# A nanobody against the ribonuclease VapC

The starting design was a 113-residue nanobody that sat against a largely helical surface of VapC, a ribonuclease from Alphaproteobacteria, and touched it with all three CDR loops.

Target sequence: MIAIDTNIVVRLLTRDEAQWARAHALVRDNEVFVASTVVLEADWVLRSVHRYARQEIVRALEMFSRLPRVRFQEPERVAAALQMAGEGVDLADALHLAAADGCEALVTFDRRFARLAAGARPPVREP

Starting nanobody: EVQLVESGGGVVQPGGSLRLSCVASRIGYSLIQVAWYRQTPGNQRDWLATIGVLGNTDYADSVKGRFTVSRDNAKNTVYLQMNSLRPEDTALYYCRDEMNEYWGQGTLVTVSS

Backbone model:
Amino acid sequence: MIAIDTNIVVRLLTRDEAQWARAHALVRDNEVFVASTVVLEADWVLRSVHRYARQEIVRALEMFSRLPRVRFQEPERVAAALQMAGEGVDLADALHLAAADGCEALVTFDRRFARLAAGARPPVREP
Amino acid sequence: EVQLVESGGGVVQPGGSLRLSCVASRIGYSLIQVAWYRQTPGNQRDWLATIGVLGNTDYADSVKGRFTVSRDNAKNTVYLQMNSLRPEDTALYYCRDEMNEYWGQGTLVTVSS
């Protein structure tokens, strides 16, 4: 099993990068691990640098996670975050909330996030 | 084991249109990067178009402007819309999963008067 970084993930998903064949060979020939920090960074790069829509990114990451040779860190937590992001929560916020499992609350200044995450565990609240 | 399944082939008149579909046989199998090919008797398979999971596309010059590849990720389905069909487009059409290198069995398109 090898770990792959954000650049490998982005090249696999964007197809229009010159390095796709080299990135593809890694997943063809290995079991690959994707850290939660890589998921977070890939979302930012695809949205901010490549200008993909949020829903497209979330769907692509979810589909990538289901490849047989791809293993996400804490896959149940990341799957829950991707689902929440598909419902309108920012993926970074959803990942932070998933990582807060076992805490008594996630505290934020972001009123929209607190409202969208109503009913989540842990509770999301303002200070 | 995964198989790709093409559908939508048939007989059509010159100038007509067809829409081909490509799905995976296994539930939950993700189609990340898919390409369409076609093959005429006695010839090798010719690449036509490729689509990535984020919707980026590339086309062979021979089909630009007439063929459009698209996908619906919620349905895990890839499509080839073929317009302004010509007799030279008569072929067996295949989709291929470029990530895991699986082929479909093909769907026949016949363009004739």

All the structures and binding effects here came from computation, and none was measured. Residues are numbered sequentially along each chain, without an antibody numbering scheme.

In the starting model, CDR1 lay across the target's Met63 and reached its Arg15 and Trp20. CDR2 set Val53 and Leu54 against a mostly nonpolar patch around the target's Leu13 and Ala60, while CDR3 met the target helix carrying His24 and Arg28. Each design was built on the running best and compared with it.

## The three loops and their footing

With Gly52Asp in CDR2 and Glu101Arg in CDR3, predicted binding was far weaker than for the starting design. The binder's Glu101 had formed a salt bridge with the target's Arg28, and arginine put a positive charge beside that same partner. The new aspartate touched the target's Thr14. Repulsion was a plausible cause, although the two replacements were not tested apart.

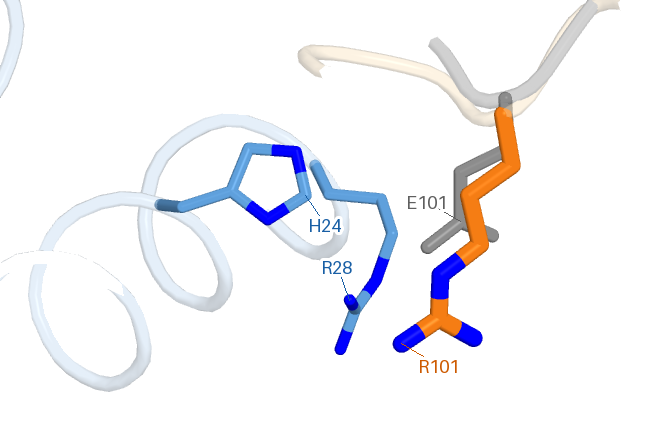
Glu101Arg is shown near the target's His24 and Arg28, with the old side chain gray, the new one orange and target residues blue. Each close-up shows one of several predicted models, with close polar atoms joined by dashes; some don't hold up in repeat predictions, and the text doesn't count them.

The design pairing Leu31Pro in CDR1 with Leu54Ile in CDR2 came out as a likely much looser binder. The binder's Leu31 had only grazed the target's Met63, whereas Leu54 had nestled among six target residues, including Leu13, Leu46 and Tyr52. The variant had no reliable docked arrangement, so there were no new contacts to interpret.

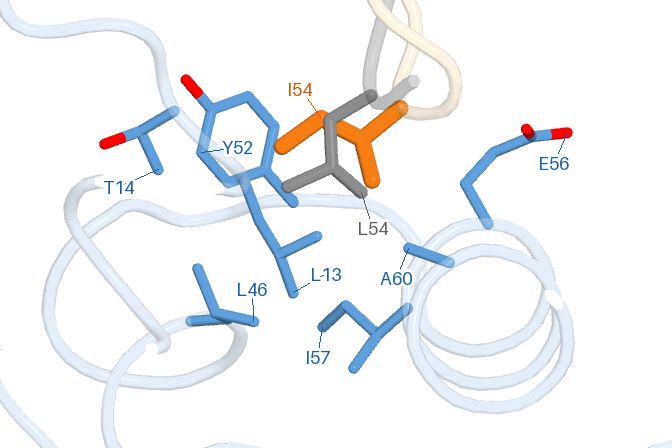
Leu54Ile is shown among the target's Leu13, Leu46, Tyr52 and Ala60.

Ser30Arg in CDR1 together with Val53Pro in CDR2 was predicted to weaken binding greatly. The serine had hydrogen-bonded to the target's Arg66 and Met63 backbone, and the valine had rested on the target's Leu13, Ala60 and Met63. Again, the complex could not be modelled with confidence. Arginine may have been repelled by Arg66, or proline may have bent the loop.

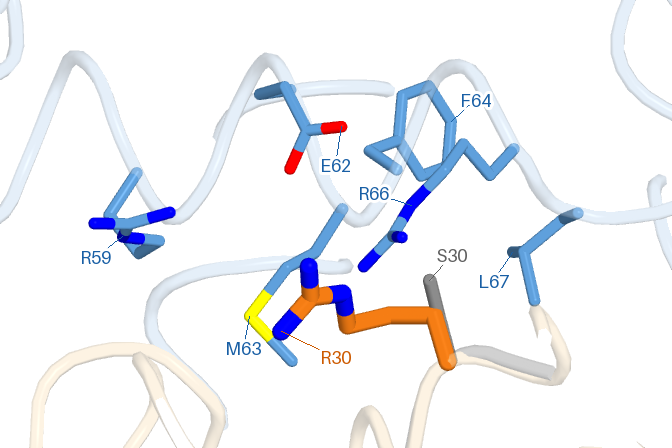
Ser30Arg, laid onto the earlier design's pose, is shown near the target's Met63 and Arg66.

Leu54Ile with Asn56Thr, both in CDR2, disfavored binding in the model. Isoleucine gained a backbone hydrogen bond to the target's Leu13 and touched Ile57, but gave up leucine's packing on Leu13 and Ala60. Threonine bonded to the backbone of the target's Arg15, which asparagine had merely brushed. The binder's Ser30 also lost its bond to the target's Arg66. Isoleucine's earlier branching may have fitted less well, though the pairing left that open.

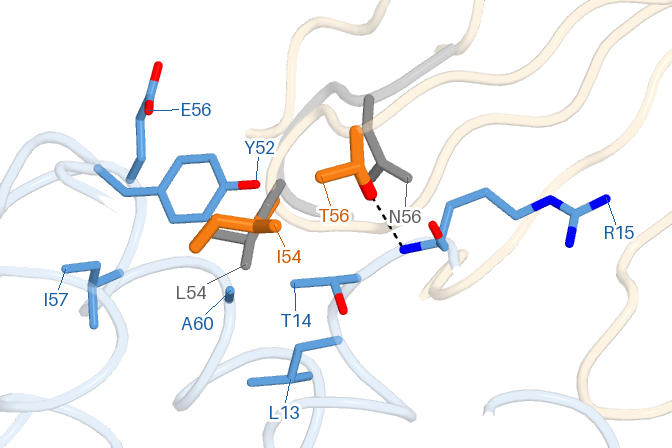
Leu54Ile and Asn56Thr are shown beside the target's Leu13, Thr14, Arg15 and Tyr52.

The predicted outcome of Leu31Tyr in CDR1 was a loss. Like leucine, tyrosine hardly reached the target's Met63, so local contacts did not explain the result. Nearby, the binder's Ile32 picked up the target's Phe64 while Ser30 lost its bond to Arg66, suggesting that the loop had shifted.

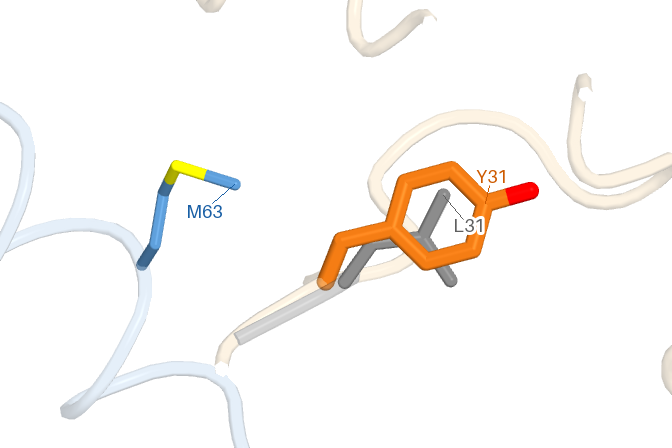
Leu31Tyr is shown with the target's Met63.

With Leu54Met in place, predicted binding was about the same as for the running best. Methionine kept the target's Leu13, Thr14, Tyr52 and Glu56, traded Leu46 and Ala60 for Ile57, and added a backbone hydrogen bond to Leu13. A flexible nonpolar chain apparently served as well as leucine, which was retained.

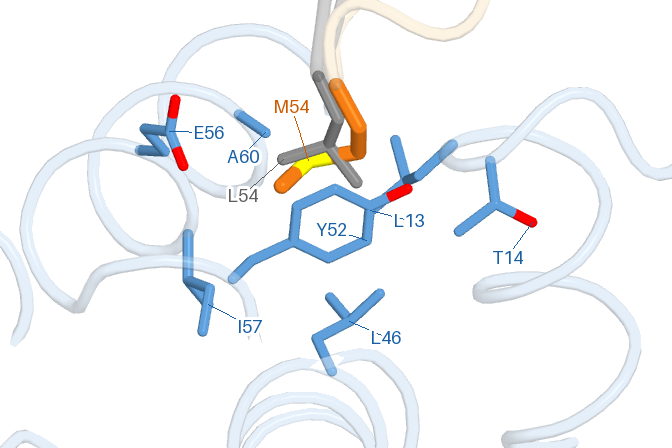
Leu54Met is shown among the target's Leu13, Leu46, Tyr52 and Ile57.

Combining Asn56Gly in CDR2 with Met99Ile in CDR3 gave a binder likely looser than the running best. Neither asparagine nor glycine made much contact. Methionine, however, had stretched across the target's Leu12, Trp20, His24 and Val27, and isoleucine reached only His24. That shorter reach probably mattered, although glycine could also have loosened CDR2.

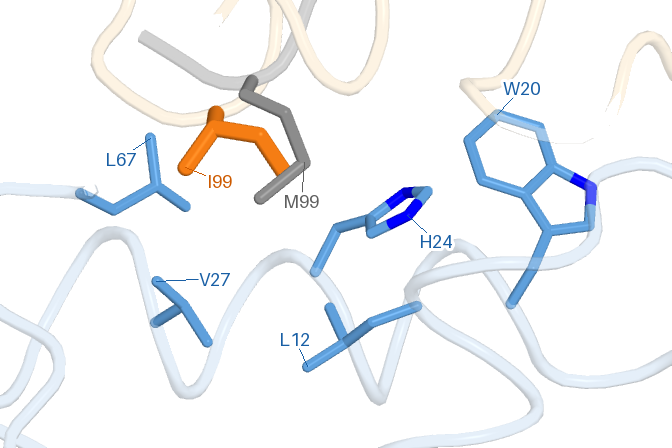
Met99Ile is shown against the target's Leu12, Trp20, His24 and Val27.

Leu31Thr was predicted to leave binding essentially unchanged. Threonine, like leucine, only skimmed the target's Met63. New contacts from the binder's Ile32 to the target's Phe64, and from Met99 to Leu67, brought no evident benefit, and the replacement was not kept.

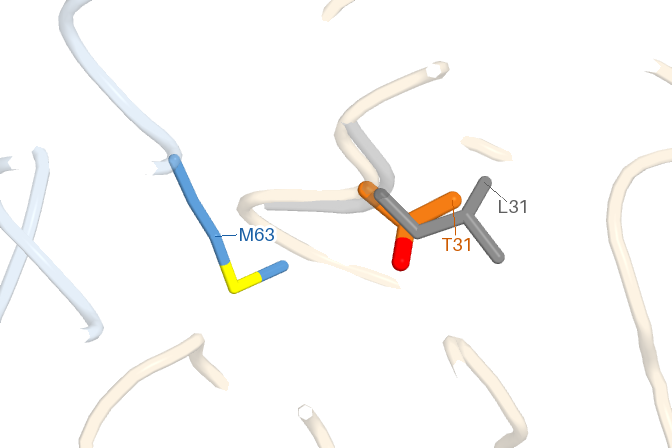
Leu31Thr is shown with the target's Met63.

Val53Gln, within CDR2, strongly disfavored binding in the calculations. Valine had fitted against the target's Leu13, Ala60 and Met63, and with glutamine no dependable pose emerged. This replacement came alone, and it suggested that a longer, polar side chain was poorly suited to that nonpolar patch.

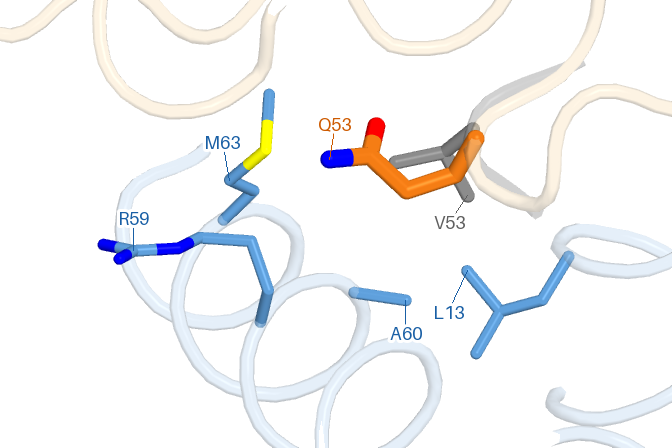
Val53Gln, laid onto the earlier design's pose, is shown near the target's Leu13, Ala60 and Met63.

For Ser30Glu with Leu54Glu, the computed outcome was a large loss. These replaced the serine that bonded to the target's Arg66 and the leucine that filled the patch by its Leu13, and the variant could not be placed confidently. A carboxylate at binder position 54 would have faced nonpolar neighbors and the target's acidic Glu56, a possible explanation that this pair could not isolate. The starting design remained the running best.

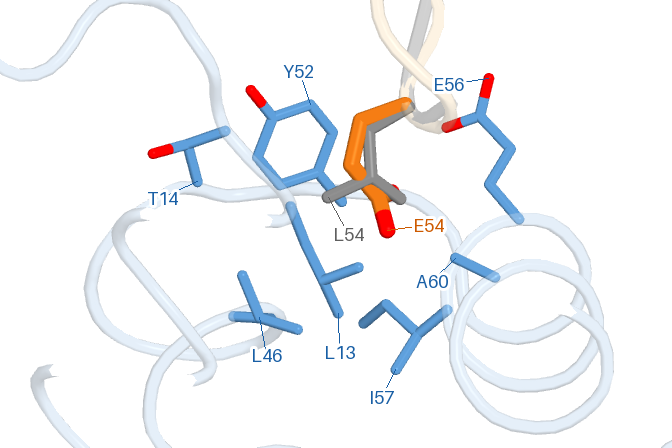
Leu54Glu, laid onto the earlier design's pose, is shown near the target's Leu13, Leu46, Tyr52 and Glu56.

## CDR1 and CDR2, from the target's Arg66 to its Arg15

With Ser30Pro in place, predicted binding was stronger than for the running best. Proline gave up serine's hydrogen bonds and instead packed against the target's Met63, Arg66 and Leu67, where a helix gives way to a loop. Its compact ring may have suited that surface while also steadying CDR1. This design became the running best.

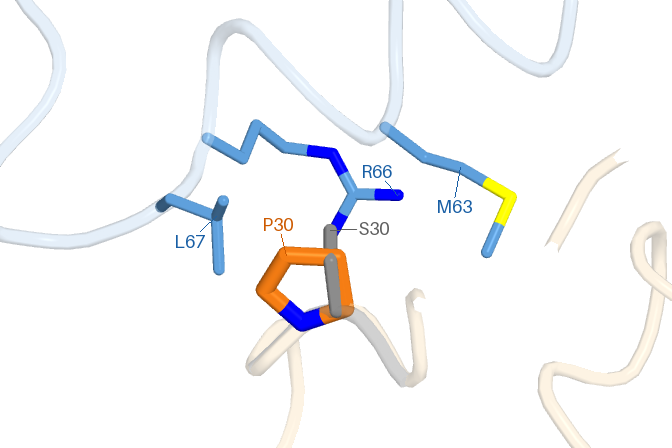
Ser30Pro is shown against the target's Met63, Arg66 and Leu67.

Adding Gln33Asn in CDR1 and Gly52Ser in CDR2 gave a likely tighter binder. Asparagine preserved what glutamine did in the running best, bonding to the backbone of the target's Leu12 and packing on Arg15 and Trp20. Where glycine had made no lasting contact, serine bonded to the backbone of the target's Leu13 and lay against Thr14 and Arg15. The binder's Glu98 also gained a salt bridge to that arginine. Credit could not be divided, and both replacements were carried forward.

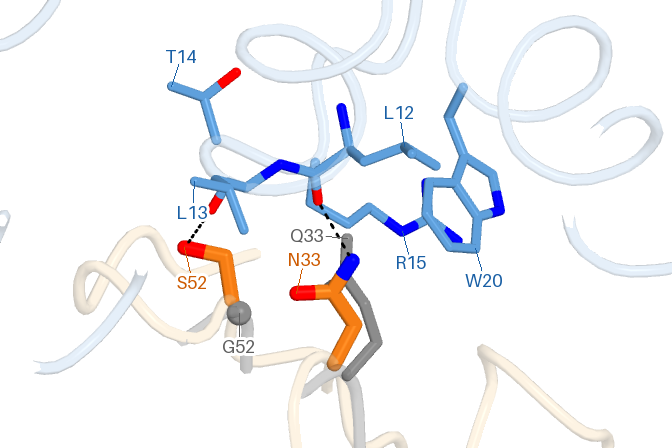
Gln33Asn and Gly52Ser are shown beside the target's Leu12, Leu13, Arg15 and Trp20.

Pro30Phe was predicted to weaken binding sharply. Phenylalanine still touched the target's Met63 and Arg66, but lost Leu67. Its neighbors let go too: the binder's Gly28 lost a backbone hydrogen bond to the target's Arg66, and Tyr29 came off Leu67 and Pro68. Extra bulk, or the loss of proline's rigidity, seemed to have displaced this stretch of CDR1.

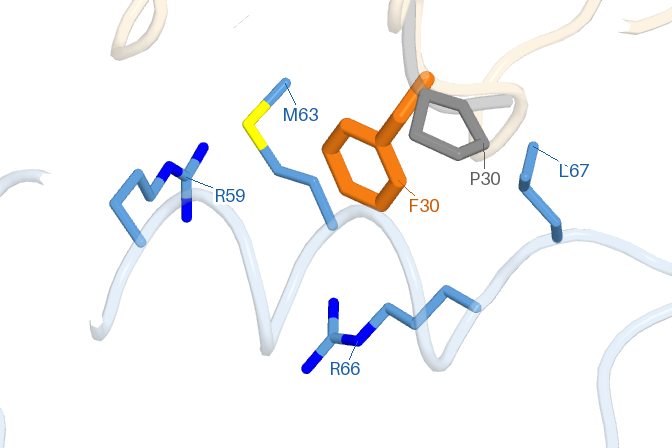
Pro30Phe is shown near the target's Met63, Arg66 and Leu67.

Pro30Tyr with Ser52Tyr weighed heavily against binding in the model. The tyrosine in CDR1 hydrogen-bonded to the target's Arg66 but missed Leu67, and the binder's Gly28 and Tyr29 again lost contacts. The tyrosine in CDR2 touched only the target's Arg15, giving up serine's bond to the Leu13 backbone. Both rings may have been too large, and a new salt bridge from the binder's Asp58 to Arg15 did not compensate.

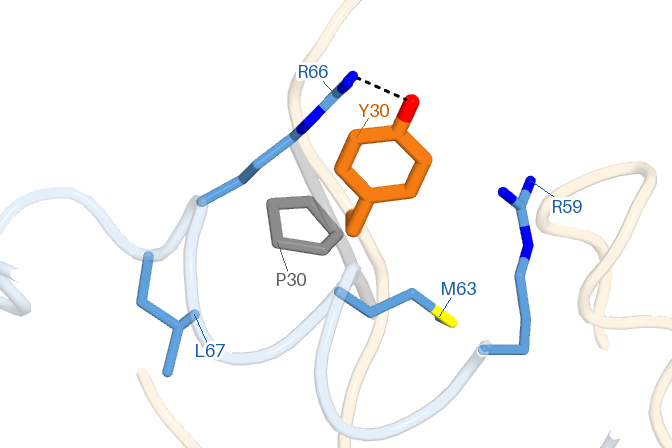
Pro30Tyr is shown near the target's Met63, Arg66 and Leu67.

The outcome of Thr50Asn in CDR2 was no appreciable change in predicted binding. Both side chains rested on the target's Arg15, so either small polar residue appeared adequate. Threonine stayed.

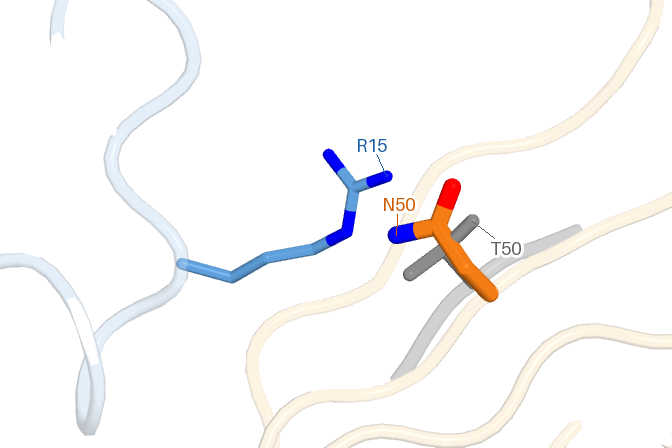
Thr50Asn is shown with the target's Arg15.

With Pro30Leu and Asn56Gln in place, computed binding was far weaker than for the running best. Leucine lost the target's Leu67, and the binder's Gly28 and Tyr29 lost the same contacts as with phenylalanine. Glutamine kept the hydrogen bond that asparagine now made to the target's Tyr52, but dropped one to the Thr14 backbone. Either replacement could have contributed, though the recurring CDR1 pattern suggested that proline offered more than a nonpolar surface.

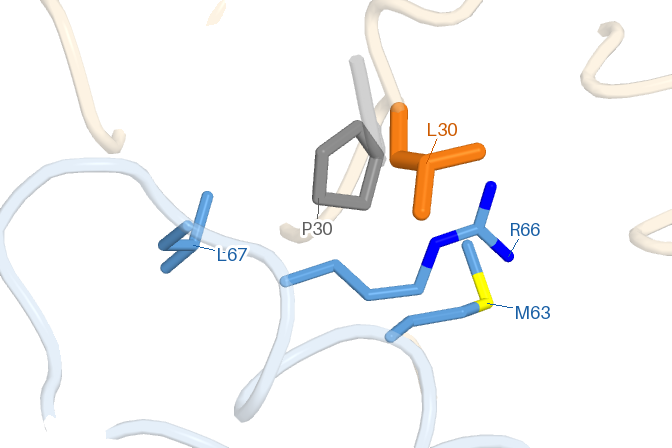
Pro30Leu is shown near the target's Met63, Arg66 and Leu67.

## Around the target's Leu67 and Arg15 loops

Asp58Thr in CDR2 with Asn100Tyr in CDR3 produced a binder likely tighter than the running best. Threonine removed a negative charge close to the target's Glu17. Asparagine had scarcely reached the target loop from Leu67 to Arg69, whereas tyrosine packed along all three residues, touched Val27 and hydrogen-bonded to the Arg69 backbone. Relieved repulsion and broader packing could both have helped, and the pair entered the running best.

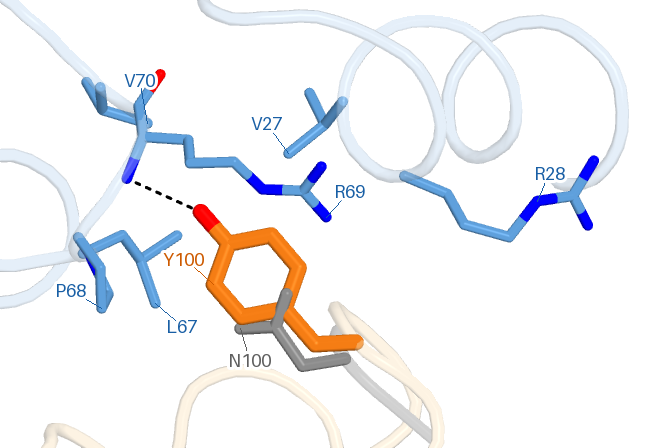
Asn100Tyr is shown against the target's Val27, Leu67, Pro68 and Arg69.

Ile32Asp in CDR1 was predicted to weaken binding severely. Isoleucine had covered the target's Met63 and Leu67, while aspartate held no stable contact. The binder's Asn33 and Met99 also came off the target's Trp20, and Tyr100 off Val27. A charge facing this nonpolar surface probably unsettled both CDR1 and CDR3.

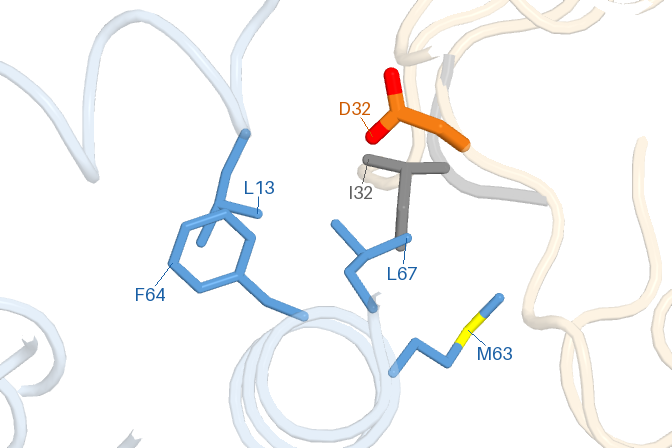
Ile32Asp is shown near the target's Leu13, Met63, Phe64 and Leu67.

Ser52Gln, within CDR2, disfavored modelled binding. Glutamine bonded to the backbone of the target's Thr14 and Arg15 instead of Leu13. Meanwhile the binder's Asn33 lost the target's Arg15, Leu54 lost Thr14, and Tyr29 lost Leu67. The longer chain appeared to make its own bonds at its neighbors' expense, and serine was retained.

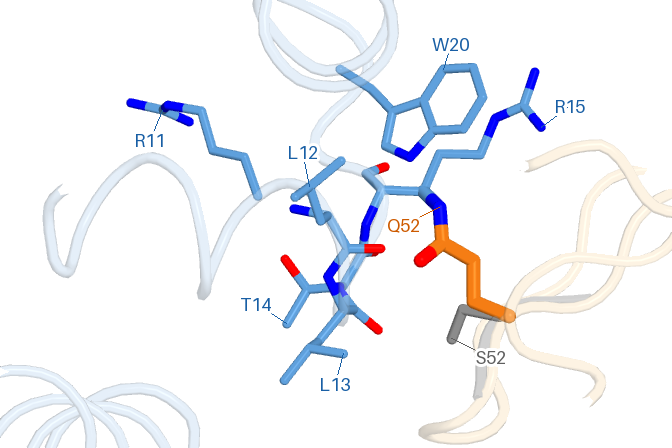
Ser52Gln is shown beside the target's Leu13, Thr14 and Arg15.

## What this surface of VapC asks of a binder

The best design overall carried Ser30Pro, Gln33Asn, Gly52Ser, Asp58Thr and Asn100Tyr. It had a confidently modelled interface and was predicted to bind far better than the starting design.

Final nanobody: EVQLVESGGGVVQPGGSLRLSCVASRIGYPLINVAWYRQTPGNQRDWLATISVLGNTTYADSVKGRFTVSRDNAKNTVYLQMNSLRPEDTALYYCRDEMYEYWGQGTLVTVSS

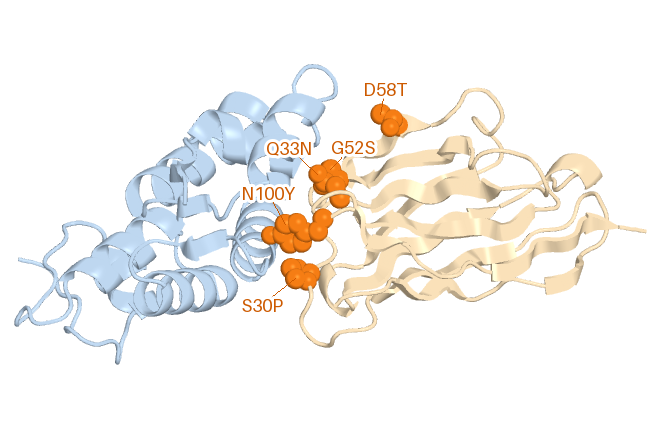
The final complex is shown with the target pale blue, the binder pale orange and the side chains that differ from the start as orange spheres.

The predictions favored nonpolar side chains over the target's Leu13, Ala60, Met63 and Leu67: the binder's Ile32, Val53, and leucine or methionine at 54. Beside the target's Arg66 they favored proline at binder position 30, with Gly28 and Tyr29 holding on next to it. In CDR3, the best design used the long Met99 against the target's Trp20 and Val27, and the aromatic Tyr100 along its Leu67 loop.

Along the target backbone from Leu12 to Thr14, the favored design used short hydrogen-bonding residues, the binder's Asn33, Ser52 and Asn56. It set Glu98 and Glu101 opposite the target's Arg15 and Arg28, and a neutral Thr58 near the target's Glu17. Several of these preferences rested on paired replacements and were correspondingly less certain.

Binder position 50 tolerated asparagine, and position 31 tolerated threonine though not tyrosine. The predictions argued against bulky side chains at binder positions 30 and 52, polar or charged ones at 32 and 53, and, more tentatively, an acid or isoleucine at 54 or a positive charge facing the target's Arg28.